Scientist: An arginine sits amid the site on this target, the SAV-6107-like HEPN domain-containing protein from Corynebacterium, with acidic residues to one side and a hydrophobic patch to the other.

The target is: MSNVISATTRFNRVGGRRAEYLRRATVLLAEARARQSEGIYDAAVEEGYRAALRTAGALVADSPVSRKRRLPTSAWDQLALLDADGARWAARMSRYSRLRDRAMYAGGCPDADRVGAFLNEVGRFIDAAERREGVLPSAA

The starting minibinder is: MSRADRERIRLEEALDRMDAEVASLRRRKARAGRKEARRIQRRIWRLIEFEFQVEFRYYRRQGRRQ

In silico complex, binder last:
Amino acid sequence: MSNVISATTRFNRVGGRRAEYLRRATVLLAEARARQSEGIYDAAVEEGYRAALRTAGALVADSPVSRKRRLPTSAWDQLALLDADGARWAARMSRYSRLRDRAMYAGGCPDADRVGAFLNEVGRFIDAAERREGVLPSAA
Amino acid sequence: MSRADRERIRLEEALDRMDAEVASLRRRKARAGRKEARRIQRRIWRLIEFEFQVEFRYYRRQGRRQ
Repeated sequence: MSNVISATTRFNRVGGRRAEYLRRATVLLAEARARQSEGIYDAAVEEGYRAALRTAGALVADSPVSRKRRLPTSAWDQLALLDADGARWAARMSRYSRLRDRAMYAGGCPDADRVGAFLNEVGRFIDAAERREGVLPSAA
Repeated sequence: MSRADRERIRLEEALDRMDAEVASLRRRKARAGRKEARRIQRRIWRLIEFEFQVEFRYYRRQGRRQ
């Protein structure tokens, strides 16, 4: 029974868990931009970070990195193990985690320009993740 | 309803509960003084990261079954 034409094959054909994770990331980014437009910047950053986490998770989940005996706790450390491009994205996203850290200690939130820059970078991250594997638009 | 469907529903319910807790914490933060707001914000970040780990573990298990 190595050839499965069952629910497992159907799940793979319906877009897979990676594609669904990336679609969730897109929704979360849209929520982040809604909060940004409302001036609710801490929520905007929080939703954007949720989107970035799903994007990293989608890339790592089906890769050899996810099967490692000892997997780093940080999503960014996991992503950095994927390949050079993954390490580049992990470094970029790690810089934005310091924005989150300041909010944790000060109780404040980032300013509008920093939120915008972060959400734009998350958008580029999602786009890059979609281009890497079989979740590609067939028409441009 | 299959067992896989029940697992997915259970996951979605857990995510909904954690999202509701984040929303509740945000409301408390808005009324809190500076020190308490910092404590609440740390809890919000921990919930966001924990929620991701719950989802990631679920997807890792599904990837292994393929």

How do they meet?

Colleague: The binder's two helices flank that arginine, R50, with D19 and E51. Binder W45, I48 and F52 lie along the target helix that carries it. All the structures and outcomes here are computed, not measured.

Scientist: Does K29→R/R39→E/Y59→H raise, lower or preserve binding?

Colleague: It raises predicted binding and becomes the baseline. Binder R29 keeps the lysine's salt bridge to target D42 and adds E46. Binder H59 retains target R17 and Y21 and adds F11, while position 39 stays out of contact. Better pairing with the acidic patch may help, but no mutation is isolated.

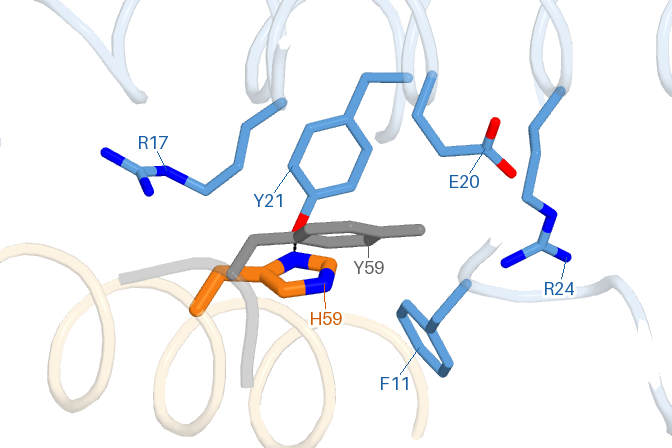
Y59→H, with the old side chain gray, the new orange, and target F11, R17 and Y21 blue. Each close-up shows one of several predicted models, with close polar atoms joined by dashes; only those that persist from model to model count as bonds in the text.

Scientist: I need something at least as good as the baseline. Does W45→N clear that bar?

Colleague: No, it is predicted to fall short. The tryptophan covers target V45, E46, Y49 and R100. Asparagine only hydrogen-bonds to R100, and the binder shifts, suggesting that this surface needs a broad side chain.

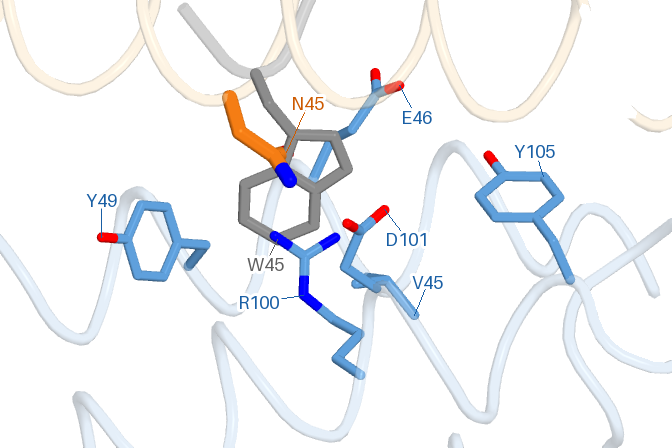
W45→N beside target V45, E46, Y49 and R100.

Scientist: Does D16→Y/I44→R/H59→Y damage the interface?

Colleague: Yes, predicted binding suffers. Position 16 loses its salt bridge to target R10, and binder R26 loses target E47. Binder R44 gains bridges to target D42 and E46, while binder Y59 trades target F11 for E20 and R24. The gains apparently fail to cover the losses.

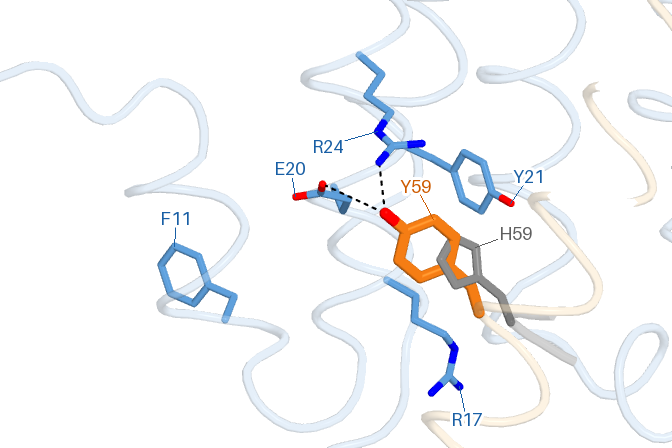
H59→Y near target F11, E20, Y21 and R24.

Scientist: Which way does Q41→Y move binding?

Colleague: Predicted binding is preserved. This second-helix position exchanges target D101 and Y105 for R100 and M104, with a hydrogen bond either way, which looks like an even trade. A tie leaves the baseline unchanged.

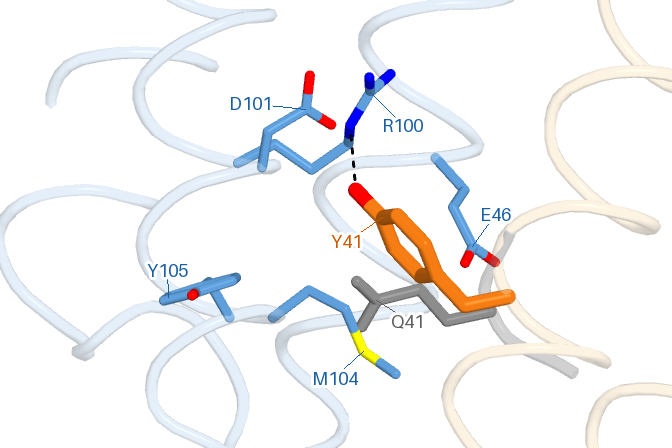
Q41→Y among target R100, D101, M104 and Y105.

Scientist: Does V22→L measure up to the baseline?

Colleague: Yes, it is predicted to surpass it, and is carried forward. The first-helix valine makes no lasting contact, whereas leucine reaches target R50. Its extra length probably lets it rest against the arginine's hydrocarbon stem, a surface that even a charged residue offers.

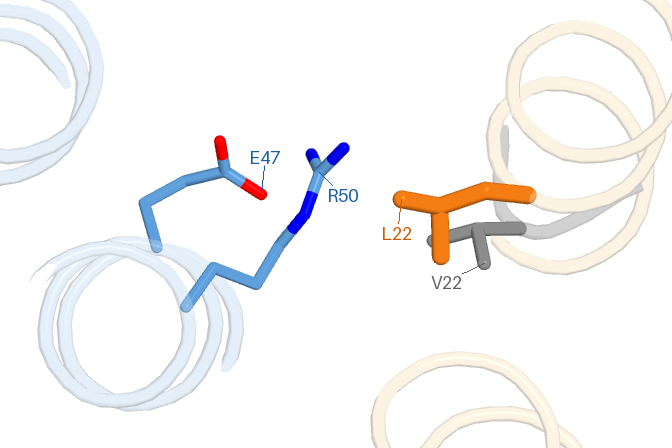
V22→L beside target E47 and R50.

Scientist: Does E55→Q harm the interface?

Colleague: No, binding is expected to hold. Salt bridges to target R24 and R54 give way to a hydrogen bond with R54 and packing against Y21 and R54. The neutral amide seems to compensate, though the baseline keeps glutamate.

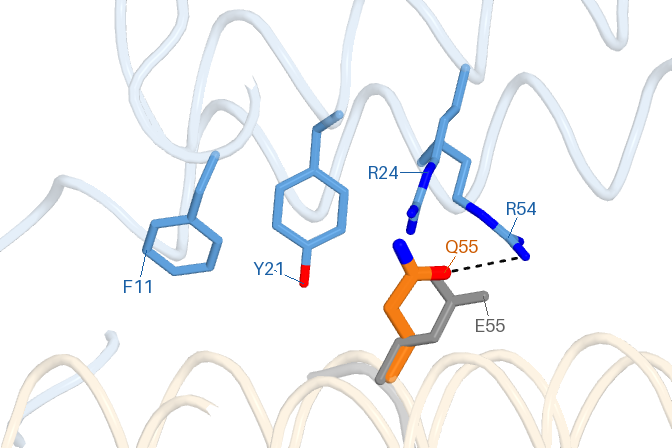
E55→Q near target Y21, R24 and R54.

Scientist: Does W45→Y/F56→T raise, lower or preserve binding?

Colleague: It preserves modelled binding. Tyrosine still covers target E46 and Y49, plausibly supplying the ring that asparagine lacks. At 56, contacts with target Y21, V60 and Q78 shrink to a hydrogen bond with Y21. New salt bridges, from binder R8 to target E20 and binder E51 to target R24, may offset that.

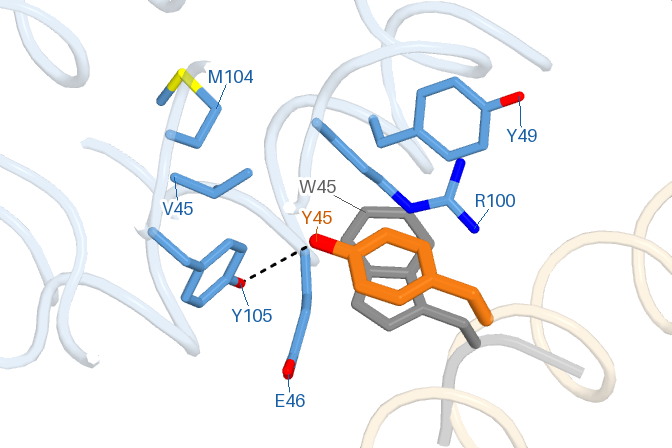
W45→Y beside target V45, E46, Y49 and R100.

Scientist: Is R42→W at least as good as the baseline?

Colleague: Yes, it is a predicted match. Neither side chain engages the target steadily, so the added bulk presumably has nothing to grip.

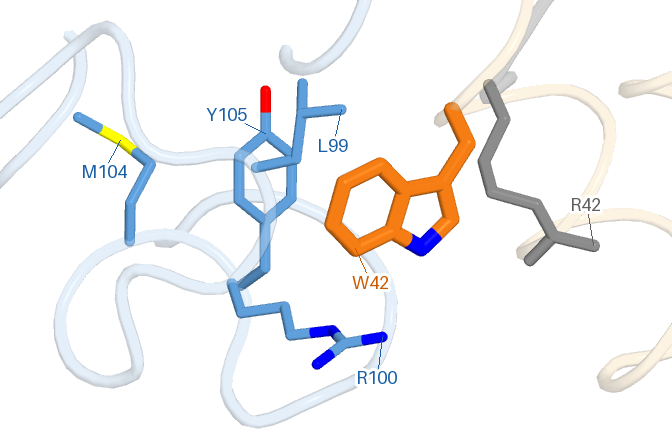
R42→W with target R100, M104 and Y105.

Scientist: Can you tell me whether R8→L/E51→M hurts?

Colleague: Yes, predicted binding suffers badly. Binder E51 bridges target R50 and R54, and methionine holds neither. Binder R8 only grazes target R13, a contact leucine drops. Losing the acid is the likelier cause, although this step doesn't separate them.

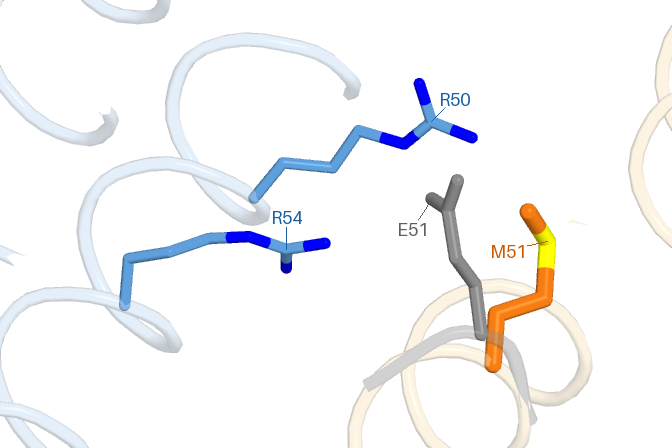
E51→M beside target R50 and R54.

Scientist: What does L15→E/D19→Y/I48→D do to binding?

Colleague: It lowers it sharply in the prediction. In the baseline, binder L15 touches target R10, D19 pairs with target R50, and I48 lies against target E46, Y49 and R50. The variant cannot be placed reliably, so its contacts are unknown. An acid beside target E46 and a lost salt bridge are both plausible liabilities.

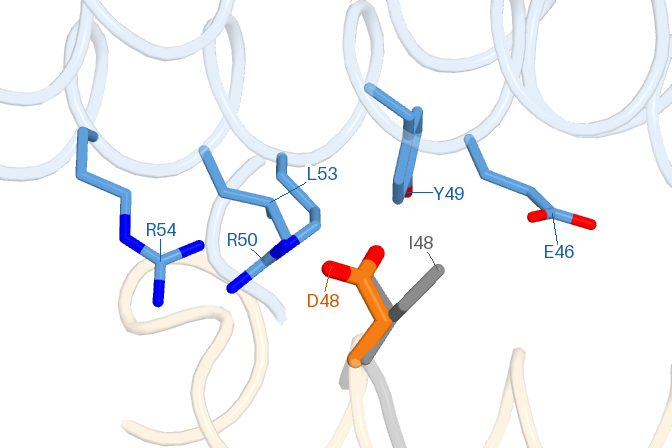
I48→D laid onto the earlier design's pose, near target E46, Y49 and R50.

Scientist: Does R26→L/E49→L/F56→I clear the bar?

Colleague: No, it is predicted to fall far short. Position 26 loses its salt bridges to target E46 and E47, position 49 loses its hydrogen bond to target Y49, and isoleucine keeps only target V60. The binder also moves. Stripping polar partners from the target probably contributes.

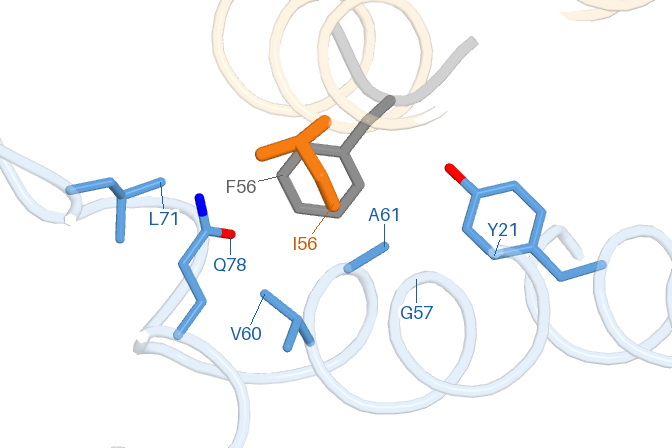
F56→I near target Y21, V60 and Q78.

Scientist: Does L11→Y damage the interface?

Colleague: No, computed binding holds. The first-helix leucine touches target F11 and tyrosine finds no steady partner, so that contact appears dispensable.

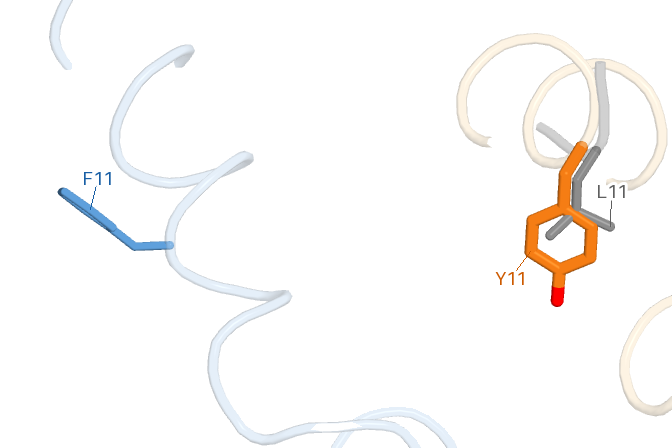
L11→Y with target F11.

Scientist: Does binding rise, fall or hold with R29→S/R42→V/F52→P?

Colleague: It is predicted to fall steeply, and no trustworthy arrangement emerges. In the baseline, binder R29 bridges target D42 and E46, binder F52 nestles against target L53, R54, G57 and A75, and position 42 is free. Proline removes that ring and may disrupt the second helix, but the loss of binder R29 could matter too.

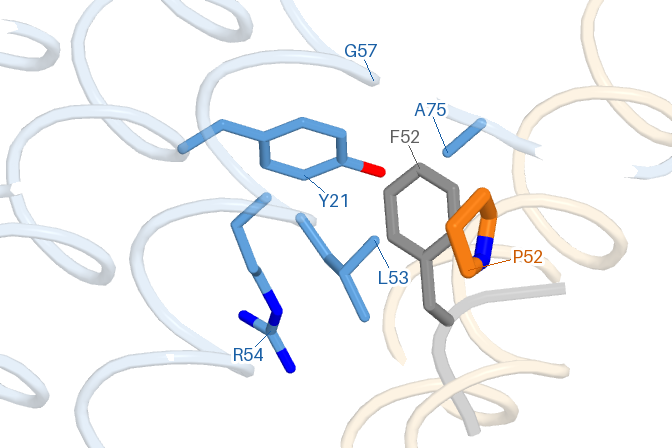
F52→P beside target L53, R54, G57 and A75.

Scientist: Can R26→K/F56→L/R60→Y match the baseline?

Colleague: No, its predicted binding is far weaker. Lysine retains the bridges to target E46 and E47, but leucine only brushes the phenylalanine's partners. Binder R60 hydrogen-bonds to the backbone of target S66 and K68; tyrosine stays nearby but bonds to target Q78 instead. Since threonine at 56 is tolerated in another combination, I suspect the lost backbone bonds.

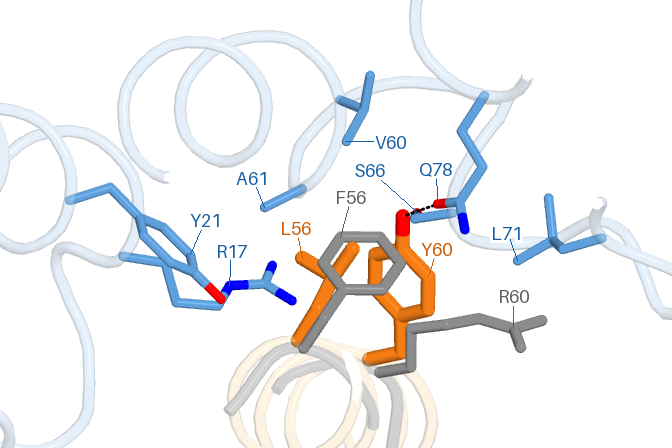
R60→Y and F56→L among target Y21, V60, S66, L71 and Q78.

Scientist: Is R8→E/E55→Y harmful?

Colleague: Yes, binding is expected to suffer. Position 8 goes from skimming target R13 to pairing with R17. Tyrosine gives up the bridges to target R24 and R54 for contacts resembling those of the tolerated glutamine. Here, however, the binder shifts and its F52 loses target R54 and G57, perhaps because of the tyrosine's bulk.

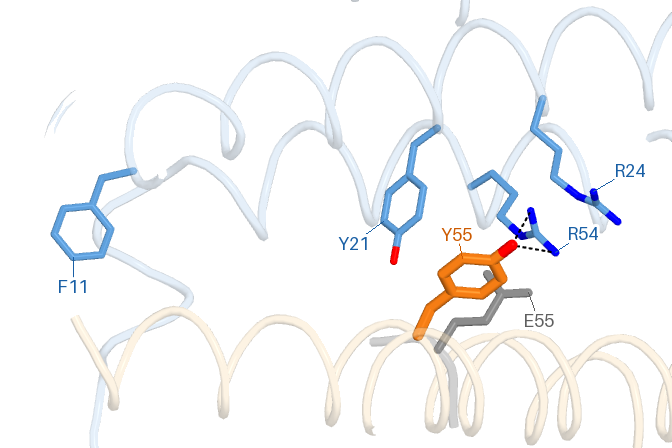
E55→Y near target Y21, R24 and R54.

Scientist: How does E12→R affect binding?

Colleague: It preserves it, by prediction. Glutamate touches target T9, while arginine has no stable contact. Tolerance of a charge reversal suggests this first-helix position contributes little.

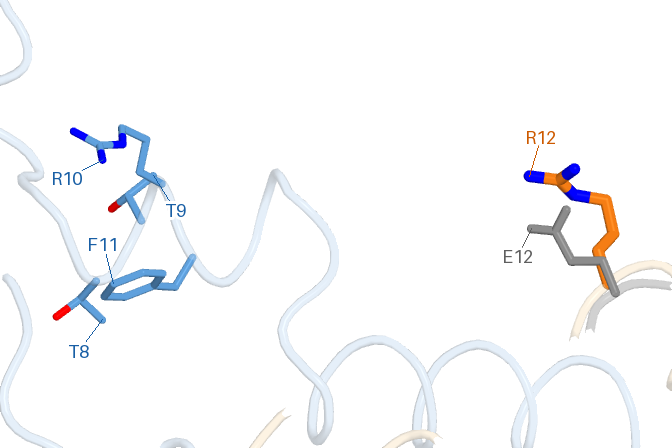
E12→R with target T9, R10 and F11.

Scientist: Does Q41→L/I48→W reach the bar?

Colleague: No, modelled binding falls short. Position 41 moves from target M104 to Y105. Tryptophan keeps target E46 and R50, even hydrogen-bonding to E46, but loses Y49. The binder shifts, separating its D19 from target R50 and its R26 from target E47. The large ring may be crowding these pairs.

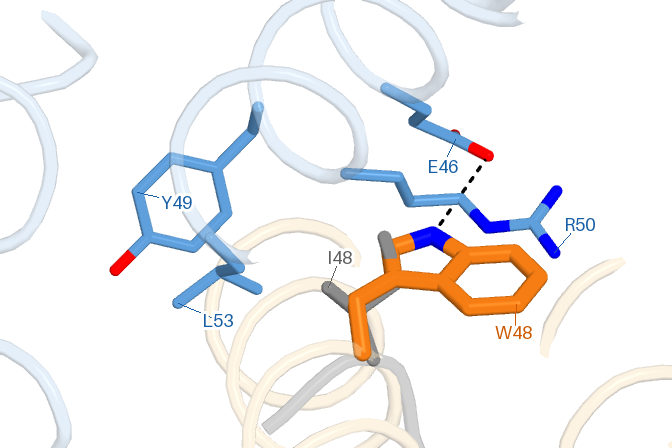
I48→W beside target E46, Y49 and R50.

Scientist: Does I48→F alone damage the interface?

Colleague: Yes, predicted binding suffers. Phenylalanine also keeps target E46 and R50 and loses Y49. Binder D19 again parts from target R50, and binder F52 from target R54. This isolates position 48 and suggests that compact isoleucine fits better than a ring.

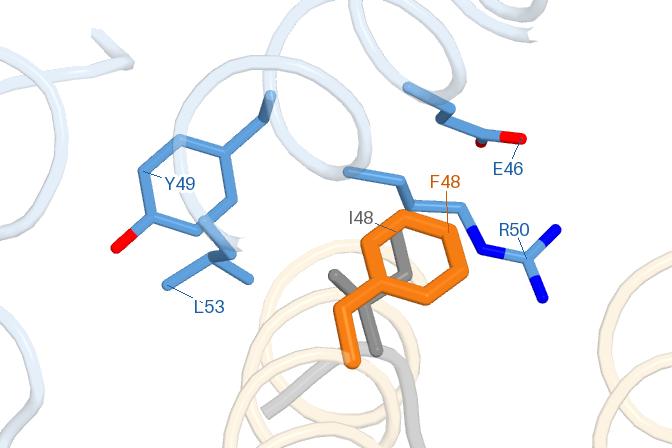
I48→F beside target E46, Y49 and R50.

Scientist: Does L11→F/F56→Q raise, lower or preserve binding?

Colleague: It raises predicted binding, and both mutations are kept. Position 11 loses touch with target F11. Glutamine replaces packing against target Y21, V60 and Q78 with a hydrogen bond to Q78. Elsewhere, binder R8 bridges target E20, binder H59 touches that same glutamate, and binder E55 meets target Y21. An amide may suit this partly polar spot, but neither mutation earns sole credit.

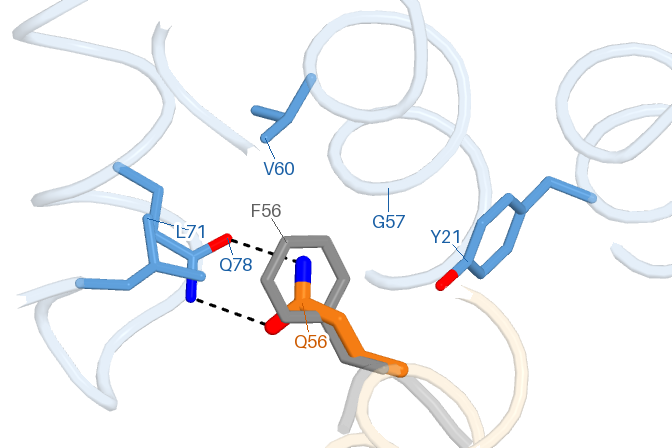
F56→Q near target Y21, V60 and Q78.

Scientist: Which design comes out best overall?

Colleague: The one carrying L11→F/V22→L/K29→R/R39→E/F56→Q/Y59→H, which is predicted to bind far better than the start.

Its sequence is: MSRADRERIRFEEALDRMDAELASLRRRRARAGRKEAREIQRRIWRLIEFEFQVEQRYHRRQGRRQ

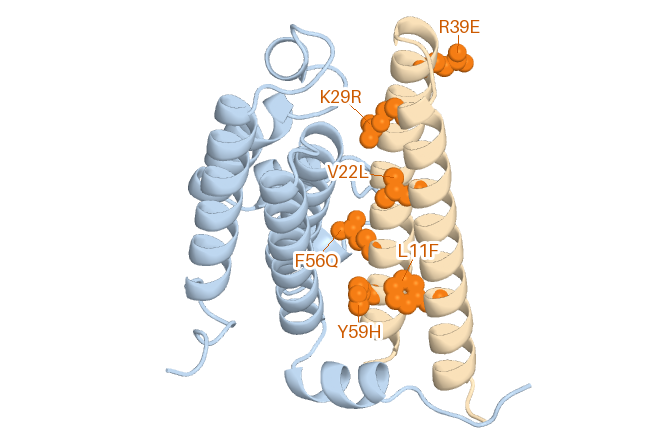
The final complex, with the target pale blue, the binder pale orange, and side chains that differ from the start as orange spheres.

Scientist: What does this target want from a binder?

Colleague: The predictions favor matched charges around a closely fitted hydrophobic core. Binder acids at 19 and 51 face the target's R50 and R54 patch, while arginines at 26 and 29 face its D42, E46 and E47. Single mutations support leucine at 22, a broad ring at 45, isoleucine at 48, and glutamate or glutamine at 55. The case for those charge pairs rests on combined mutations, as does that for binder F52 in the hydrophobic patch, Q56 beside target Q78, H59 against target Y21, and R60 reaching the target backbone.

Binder positions 11, 12, 41 and 42 tolerate the single mutations tried. The predictions argue against a small polar residue at 45 or a ring at 48 and, less directly, against an acid at 48, proline at 52, or hydrophobic replacements for the central salt bridges.